The target is nucleoid-associated protein GYA16_08160 from a Spirochaetota bacterium, or possibly one domain of it.

Target sequence: MNFKDIGQLMKAQSELKKIQKRLKKTEVTATSRDEMVTATANGDNELVSIVINEEKFRNSNVKMLERNIIEAVNKAFEDAKEMASKEMMKLTGEMDIFGMANELKKFMK

Starting binder, a 63-residue minibinder: SFERELESFKRLARRIKKRIPPSLKGPVAVAMAKVLKQRMSIYLGNPEMGEKVAEEILRILES

Computed backbone of the complex, before any changes:
């Protein structure tokens, strides 16, 4: 391995960190079908927010609240996973093909 | 990892604790723990941790 190869590897690692940082800042929201709960997740697979619609809950019960939280959170995670995959595919088209695209595709599975 | 996801849920609990009516903090903690338990089963962790997780989240919501 020569200095040019080492420099390209370090640049690839830097770009991957920038992509991960962008994914962490990119958020998607999902609402349960009863509209009782809205959940927000990010591209780094973190749950960012849960909001309960108090009027919808007032006309319902605790068991339905639990179902709505689970539904909204699961949908938010699935939507965030889809968004992250699209961002990774877009960014791999902009990156050096020096092995880096394959590593990113492993992340998107 | 489980620890990373649990810490993410704890951070969320700290952010929302003042917005959750006191009577709903228990149900919310249970729901959050159930979501995390479902994600754990994909990775096959300790299935008995669900109640401990709910208790930890509740303590944060009530703090």
């Amino acid at each position: 391995m020569n200095f040019k190869d080492i420099g390209q590897l370090m640049k690839a690692q830097s770009e991957l960190k920038k992509i991960q940082k962008r994914l962490k800042k990119t958020e998607v929201t999902a609402t349960s079908r009863d509209e009782m709960v809205t959940a927000t997740a990010n591209g780094d697979n973190e749950l960012v927010s849960i909001v309960i619609n108090e009027e919808k809950f007032r006309n319902s019960n605790v068991k339905m609240l639990e179902r709505n939280i689970i539904e909204a959170v699961n949908k938010a995670f699935e939507d965030a996973k889809e968004m992250a995959s699209k961002e990774m595919m877009k960014l791999t088209g902009e990156m050096d093909i020096f092995g880096m695209a394959n590593e990113l595709k492993k992340f998107m599975k | 990892s489980f620890e990373r996801e649990l810490e993410s849920f704890k951070r969320l609990a700290r952010r929302i604790k003042k917005r959750i009516p006191p009577s709903l903090k228990g149900p919310v903690a249970v729901a959050m723990a159930k979501v995390l338990k479902q994600r754990m089963s994909i990775y096959l962790g300790n299935p008995e941790m669900g109640e401990k997780v709910a208790e930890e989240i509740l303590r944060i919501l009530e703090s």

The site spans a target strand around I50, the loop from D44 to L47, and a helical surface running from V62 to E78. The binder's first helix lies along the loop and strand, and its second mainly against the helical surface. All structures and binding changes here are computed, and none has been observed experimentally. Substitutions are always in the binder, and each variant is built from and compared with the incumbent, the best design so far.

Problem: M32, in the second helix, only grazes target I50. Is predicted binding better after M32L?

Solution: Yes, far better, and this variant becomes the incumbent. L32 packs against target I50, probably because branched leucine fits this hydrophobic spot more snugly than flexible methionine.

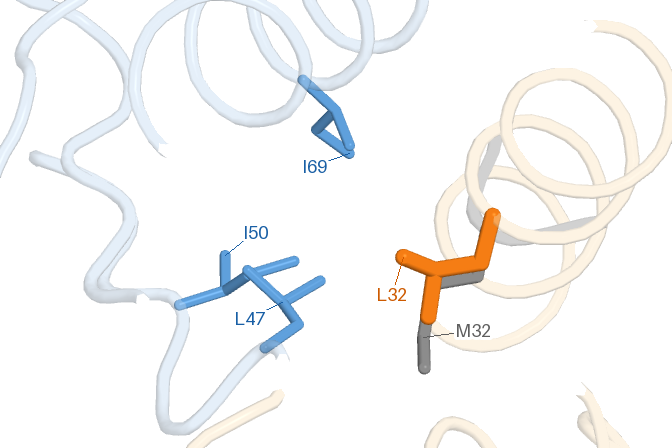
M32L near target L47, I50 and I69, with the old side chain gray, the new one orange and target residues blue. Each close-up shows one of several predicted models, with close polar atoms joined by dashes; the discussion ignores those that don't recur across predictions.

Problem: S8 brushes target E46 and L47, F9 packs against target L47 and F77, and R39 hydrogen-bonds to target N45 while resting on F77. Would you expect S8A+F9Y+R39V to loosen the binder's hold?

Solution: Yes, the predicted hold loosens greatly, and no reliable pose emerges. Valine lacks arginine's reach and tyrosine brings a hydroxyl to a greasy contact, but neither can be singled out.

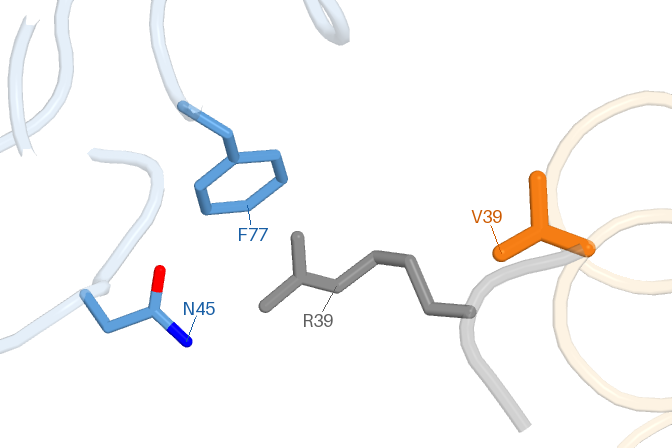
R39V laid onto the incumbent's pose, with target N45 and F77.

Problem: L12 lies along target L47 through I50, P27 touches target V62, and L32 meets target I50. Is the L12N+P27D+L32P variant a stronger binder?

Solution: No, it is predicted to be much weaker, with no dependable placement. Proline may disrupt the second helix, while the other substitutions put polar groups against hydrophobic surface.

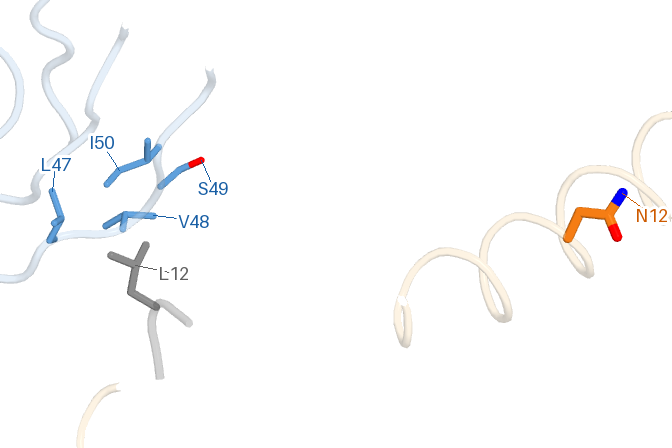
L12N laid onto the incumbent's pose, with target L47, V48, S49 and I50.

Problem: L44, in the second helix, makes no steady target contact. Is predicted binding better after L44F?

Solution: No, it is far worse. F44 makes no steady contact either, but the first helix changes partners. Binder R11 loses its salt bridge to target E46, L12 loses target V48 and I50, and binder E5 approaches the like-charged target D44 and E46. Although I16 gains target I50, the bulky ring may seat the binder less favorably overall.

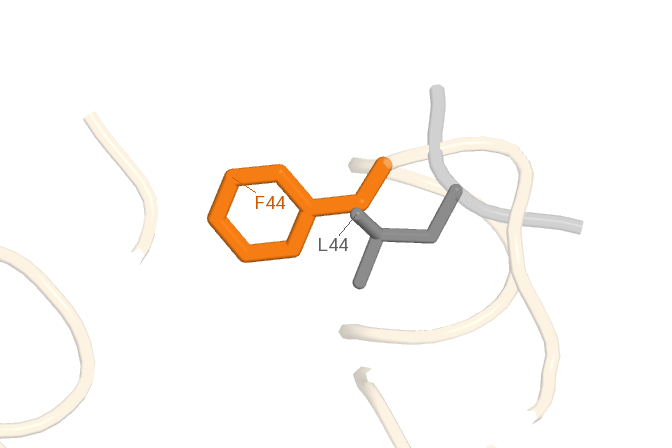
L44F, with the old binder laid onto the new pose and no target residue close enough to draw.

Problem: L12 packs along target L47, V48, S49 and I50. Would you expect L12Q to loosen the hold?

Solution: Yes, the modelled hold loosens. Q12 rests against target E46 and hydrogen-bonds to the L47 backbone. Binder I16, L24 and L36 gain packing, but R4 loses its salt bridge to target D44, F9 leaves target F77, and R15 loses its bond to the target V48 backbone. In this background, the losses seem to outweigh the gains.

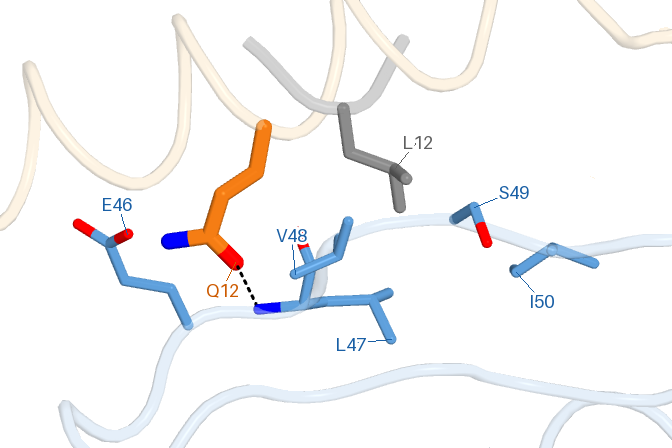
L12Q with target E46, L47, V48, S49 and I50.

Problem: R4 forms a salt bridge with target D44, R19 hydrogen-bonds to target S49 and the I50 backbone, and A31 sits against target E66 and I69. Is the R4N+R19Q+A31L variant a stronger binder?

Solution: No, it is computed to be far weaker, and its pose is uncertain. Leucine may crowd the space alanine fits, and losing the arginines' long polar reach could also matter.

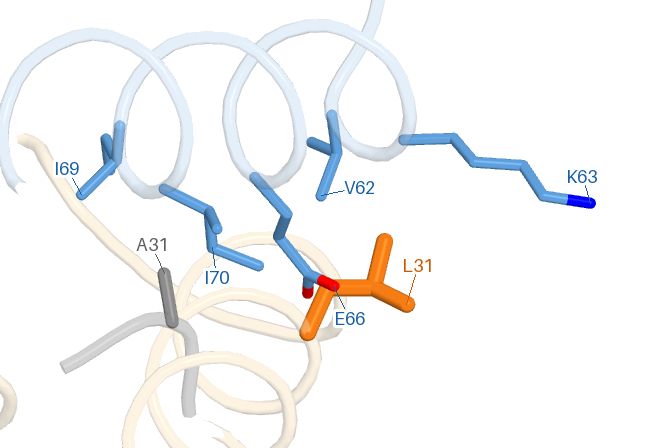
A31L laid onto the incumbent's pose, with target V62, E66, I69 and I70.

Problem: I16 skims target S49 and I50, P27 rests on target V62, and A31 on target E66 and I69. Is predicted binding better after I16W+P27N+A31Q?

Solution: No, it is much worse, without a trustworthy pose. Enlarging position 31 again accompanies a steep drop, suggesting limited room, though the large tryptophan or the lost proline could be responsible.

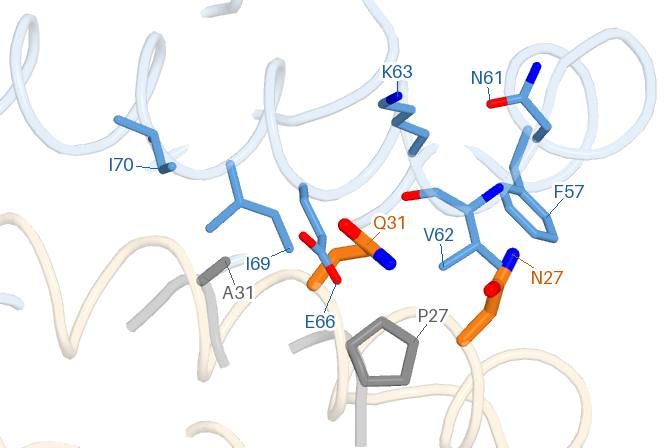
A31Q and P27N laid onto the incumbent's pose, with target F57, V62, E66 and I69.

Problem: F9 packs against target L47 and F77. Would you expect F9R to loosen the hold?

Solution: Yes, the prediction loosens it sharply. R9 trades that packing for a hydrogen bond to the target N45 backbone. Binder R4 pairs with target E46 in place of R11 but nears the positive target K24, and L12 loses target V48 and I50. With the rest unchanged, the first helix apparently compensates poorly for the missing ring.

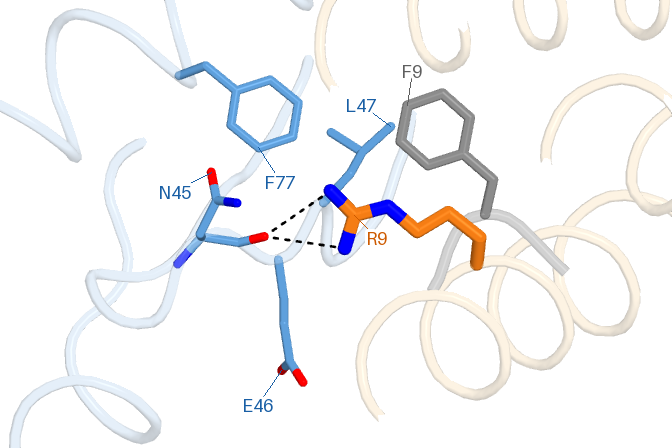
F9R with target N45, E46, L47 and F77.

Problem: F9 touches target L47 and F77, L12 follows target L47 through I50, and K25 has no steady target contact. Is the F9R+L12Q+K25R variant a stronger binder?

Solution: Yes, it is predicted to be stronger and becomes the incumbent, carrying all three substitutions forward. R9 bonds to the target N45 backbone, Q12 rests on target E46, and R25 has no steady partner. The salt bridges from binder R4 and R11 disappear, while I16 gains target L47, L36 gains target F77, and R39 hydrogen-bonds to target N74.

F9R and L12Q each hurt alone, so their effects depend on context. Together they may allow a different seating, with I16 and L36 taking over the surface F9 covered. The share owed to K25R is unknown.

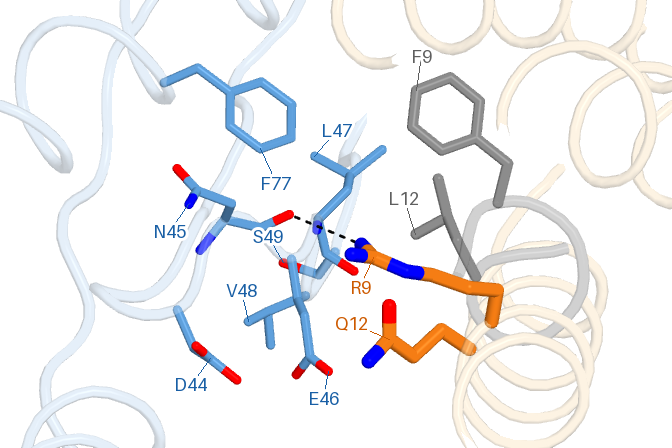
L12Q and F9R with target N45, E46, L47, V48 and F77.

Problem: R19 grazes target S49 and V51, and V28 packs against target I69. R39 now bonds to target N74, lies on F77 and forms a salt bridge with E78. Is predicted binding better after R19K+V28A+R39I?

Solution: No, it is far worse, and no convincing pose appears. Alanine may leave a gap beside target I69, and isoleucine cannot make arginine's polar contacts, but the effects are inseparable.

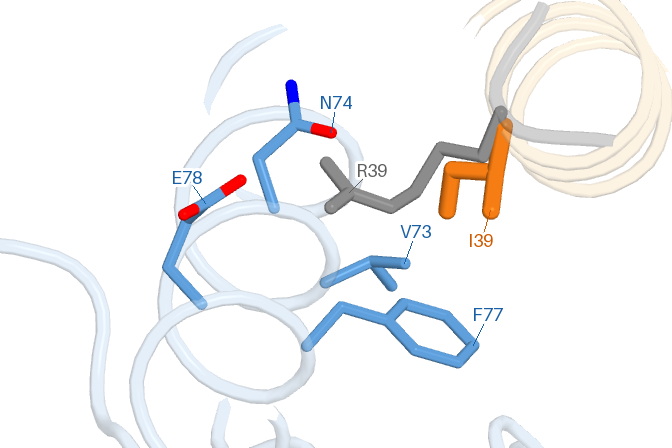
R39I laid onto the incumbent's pose, with target V73, N74, F77 and E78.

Problem: M40, in the second helix, has no steady target partner. Would you expect M40E to loosen the hold?

Solution: No, the predicted hold is about the same, and the incumbent stays. E40 also lacks steady contact, which probably explains why its charge is tolerated. Binder R9 and R39 lose their hydrogen bonds to target N45 and N74, at little apparent cost.

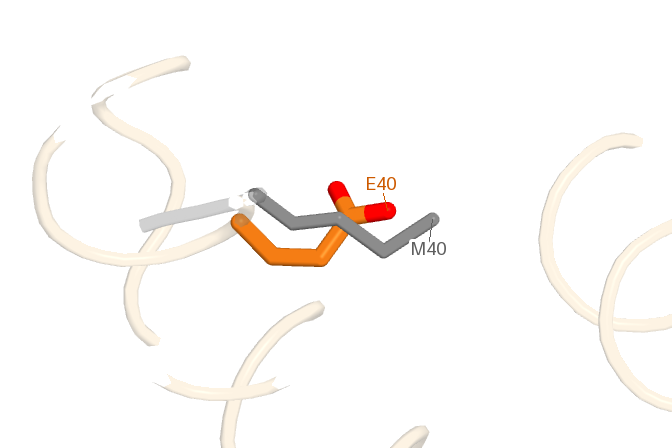
M40E, with no target residue close enough to draw.

Problem: V28 meets target I69, L36 meets target F77, and R39 engages target N74, F77 and E78. Is the V28A+L36G+R39M variant a stronger binder?

Solution: No, it is modelled as much weaker, with no reliable pose. Trimming positions 28 and 36 likely removes hydrophobic packing, glycine can destabilize a helix, and methionine offers no charge to target E78.

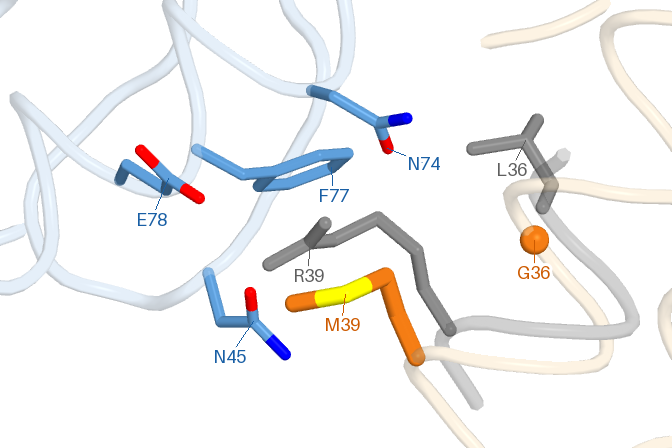
R39M and L36G with target N45, N74, F77 and E78.

Problem: S8 lightly touches target K24 and E46, while L36 and R39 share target F77, with R39 also reaching N74 and E78. Is predicted binding better after S8N+L36F+R39W?

Solution: No, it is far worse, and the placement is uncertain. The new aromatic rings may crowd each other around target F77, though no substitution here is tested alone.

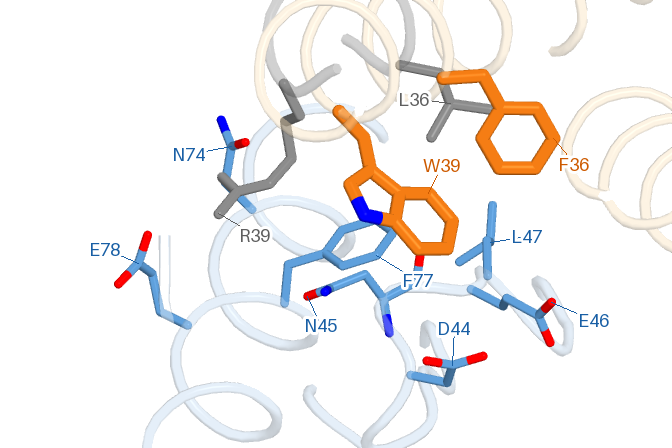
R39W and L36F laid onto the incumbent's pose, with target N45, L47, N74, F77 and E78.

Problem: L44 now packs against target N45. Would you expect L44T to loosen the hold?

Solution: No, the computed hold hardly changes, and the incumbent stays. T44 has no steady contact, but binder Y43 picks up target N45 and V30 meets target E66. This edge position seems to accept a smaller residue, whereas a bulky one hurt in the earlier background.

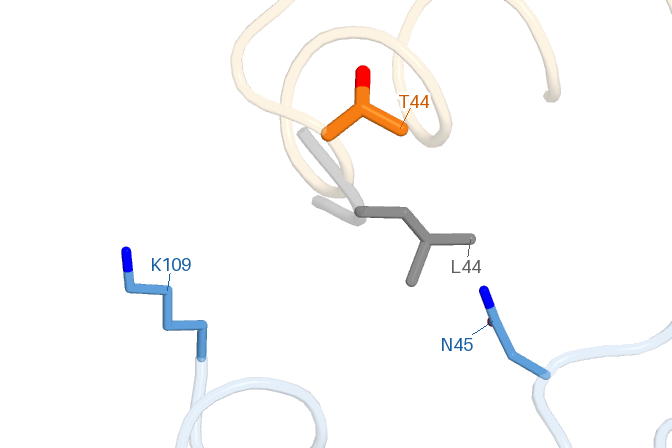
L44T with target N45 and K109.

Problem: R19 brushes target S49 and V51, V35 packs against target I70 and V73, and R39 contacts target N74, F77 and E78. Is the R19Y+V35M+R39F variant a stronger binder?

Solution: No, it is predicted to be far weaker and lacks a dependable pose. Methionine may overfill valine's space, and phenylalanine gives up arginine's charge and flexibility, but the cause remains unresolved.

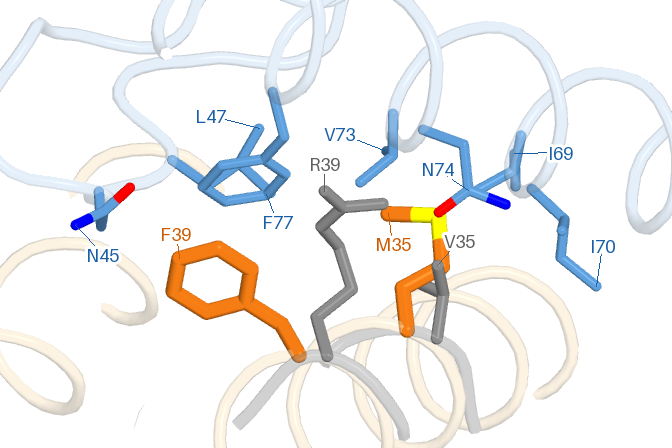
V35M and R39F laid onto the incumbent's pose, with target I70, V73, N74 and F77.

Problem: R9 hydrogen-bonds to the target N45 backbone. Is predicted binding better after R9N?

Solution: Not better; it is essentially unchanged, and the incumbent stays. N9 has no steady contact, and binder R39 loses its polar links to target N74 and E78. Meanwhile, binder R11 regains target E46, and R15 and I16 pack against target V48 and S49. These contacts seem interchangeable, so arginine itself appears dispensable at position 9.

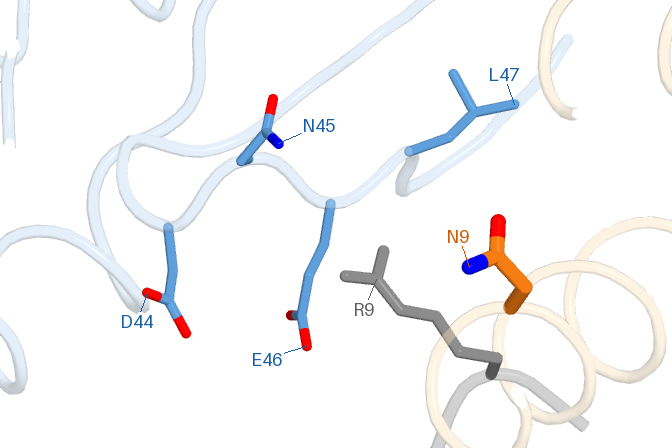
R9N with target D44, N45, E46 and L47.

The best design overall is F9R+L12Q+K25R+M32L, with a confidently modelled interface and far better predicted binding than the start.

Final sequence: SFERELESRKRQARRIKKRIPPSLRGPVAVALAKVLKQRMSIYLGNPEMGEKVAEEILRILES

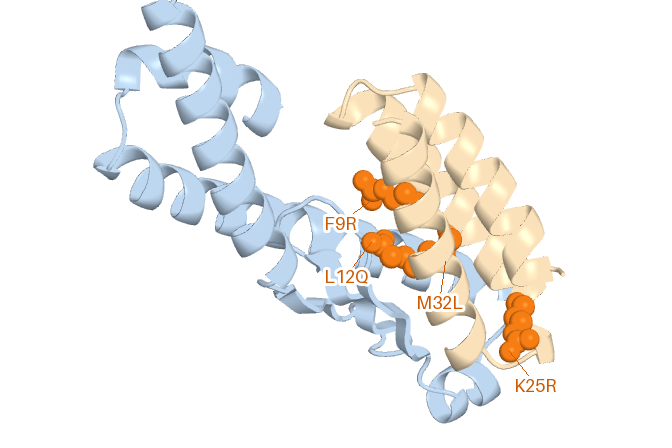
The whole final complex, with the target pale blue, the binder pale orange and side chains that differ from the start as orange spheres.

The predictions favor a closely fitted hydrophobic face, carried mainly by the binder's second helix. Leucine at 32 has the clearest support, ending up against target L47, I50 and I69. Around it, binder I16 and I20 cover target L47 and I50, L24 meets target I52, F57 and L65, and P27 rests on target V62. Compact V28, A31 and V35 fit the target helix around I69, I70 and V73, while L36 and R39 cover target F77.

At the rim, the predictions favor polar residues at binder positions 9 and 12 when introduced together, alongside R25, but neither substitution helps alone. Individual hydrogen bonds and salt bridges appear exchangeable, and position 40 tolerates a charge. Arginine is the safest choice at 39, although every replacement comes with other substitutions. With the same caveat, the predictions argue against enlarging 31, 35 or 36, shrinking 28 or 36, replacing P27, or putting proline at 32. They also disfavor a bulky ring at 44, even where that position makes no steady target contact.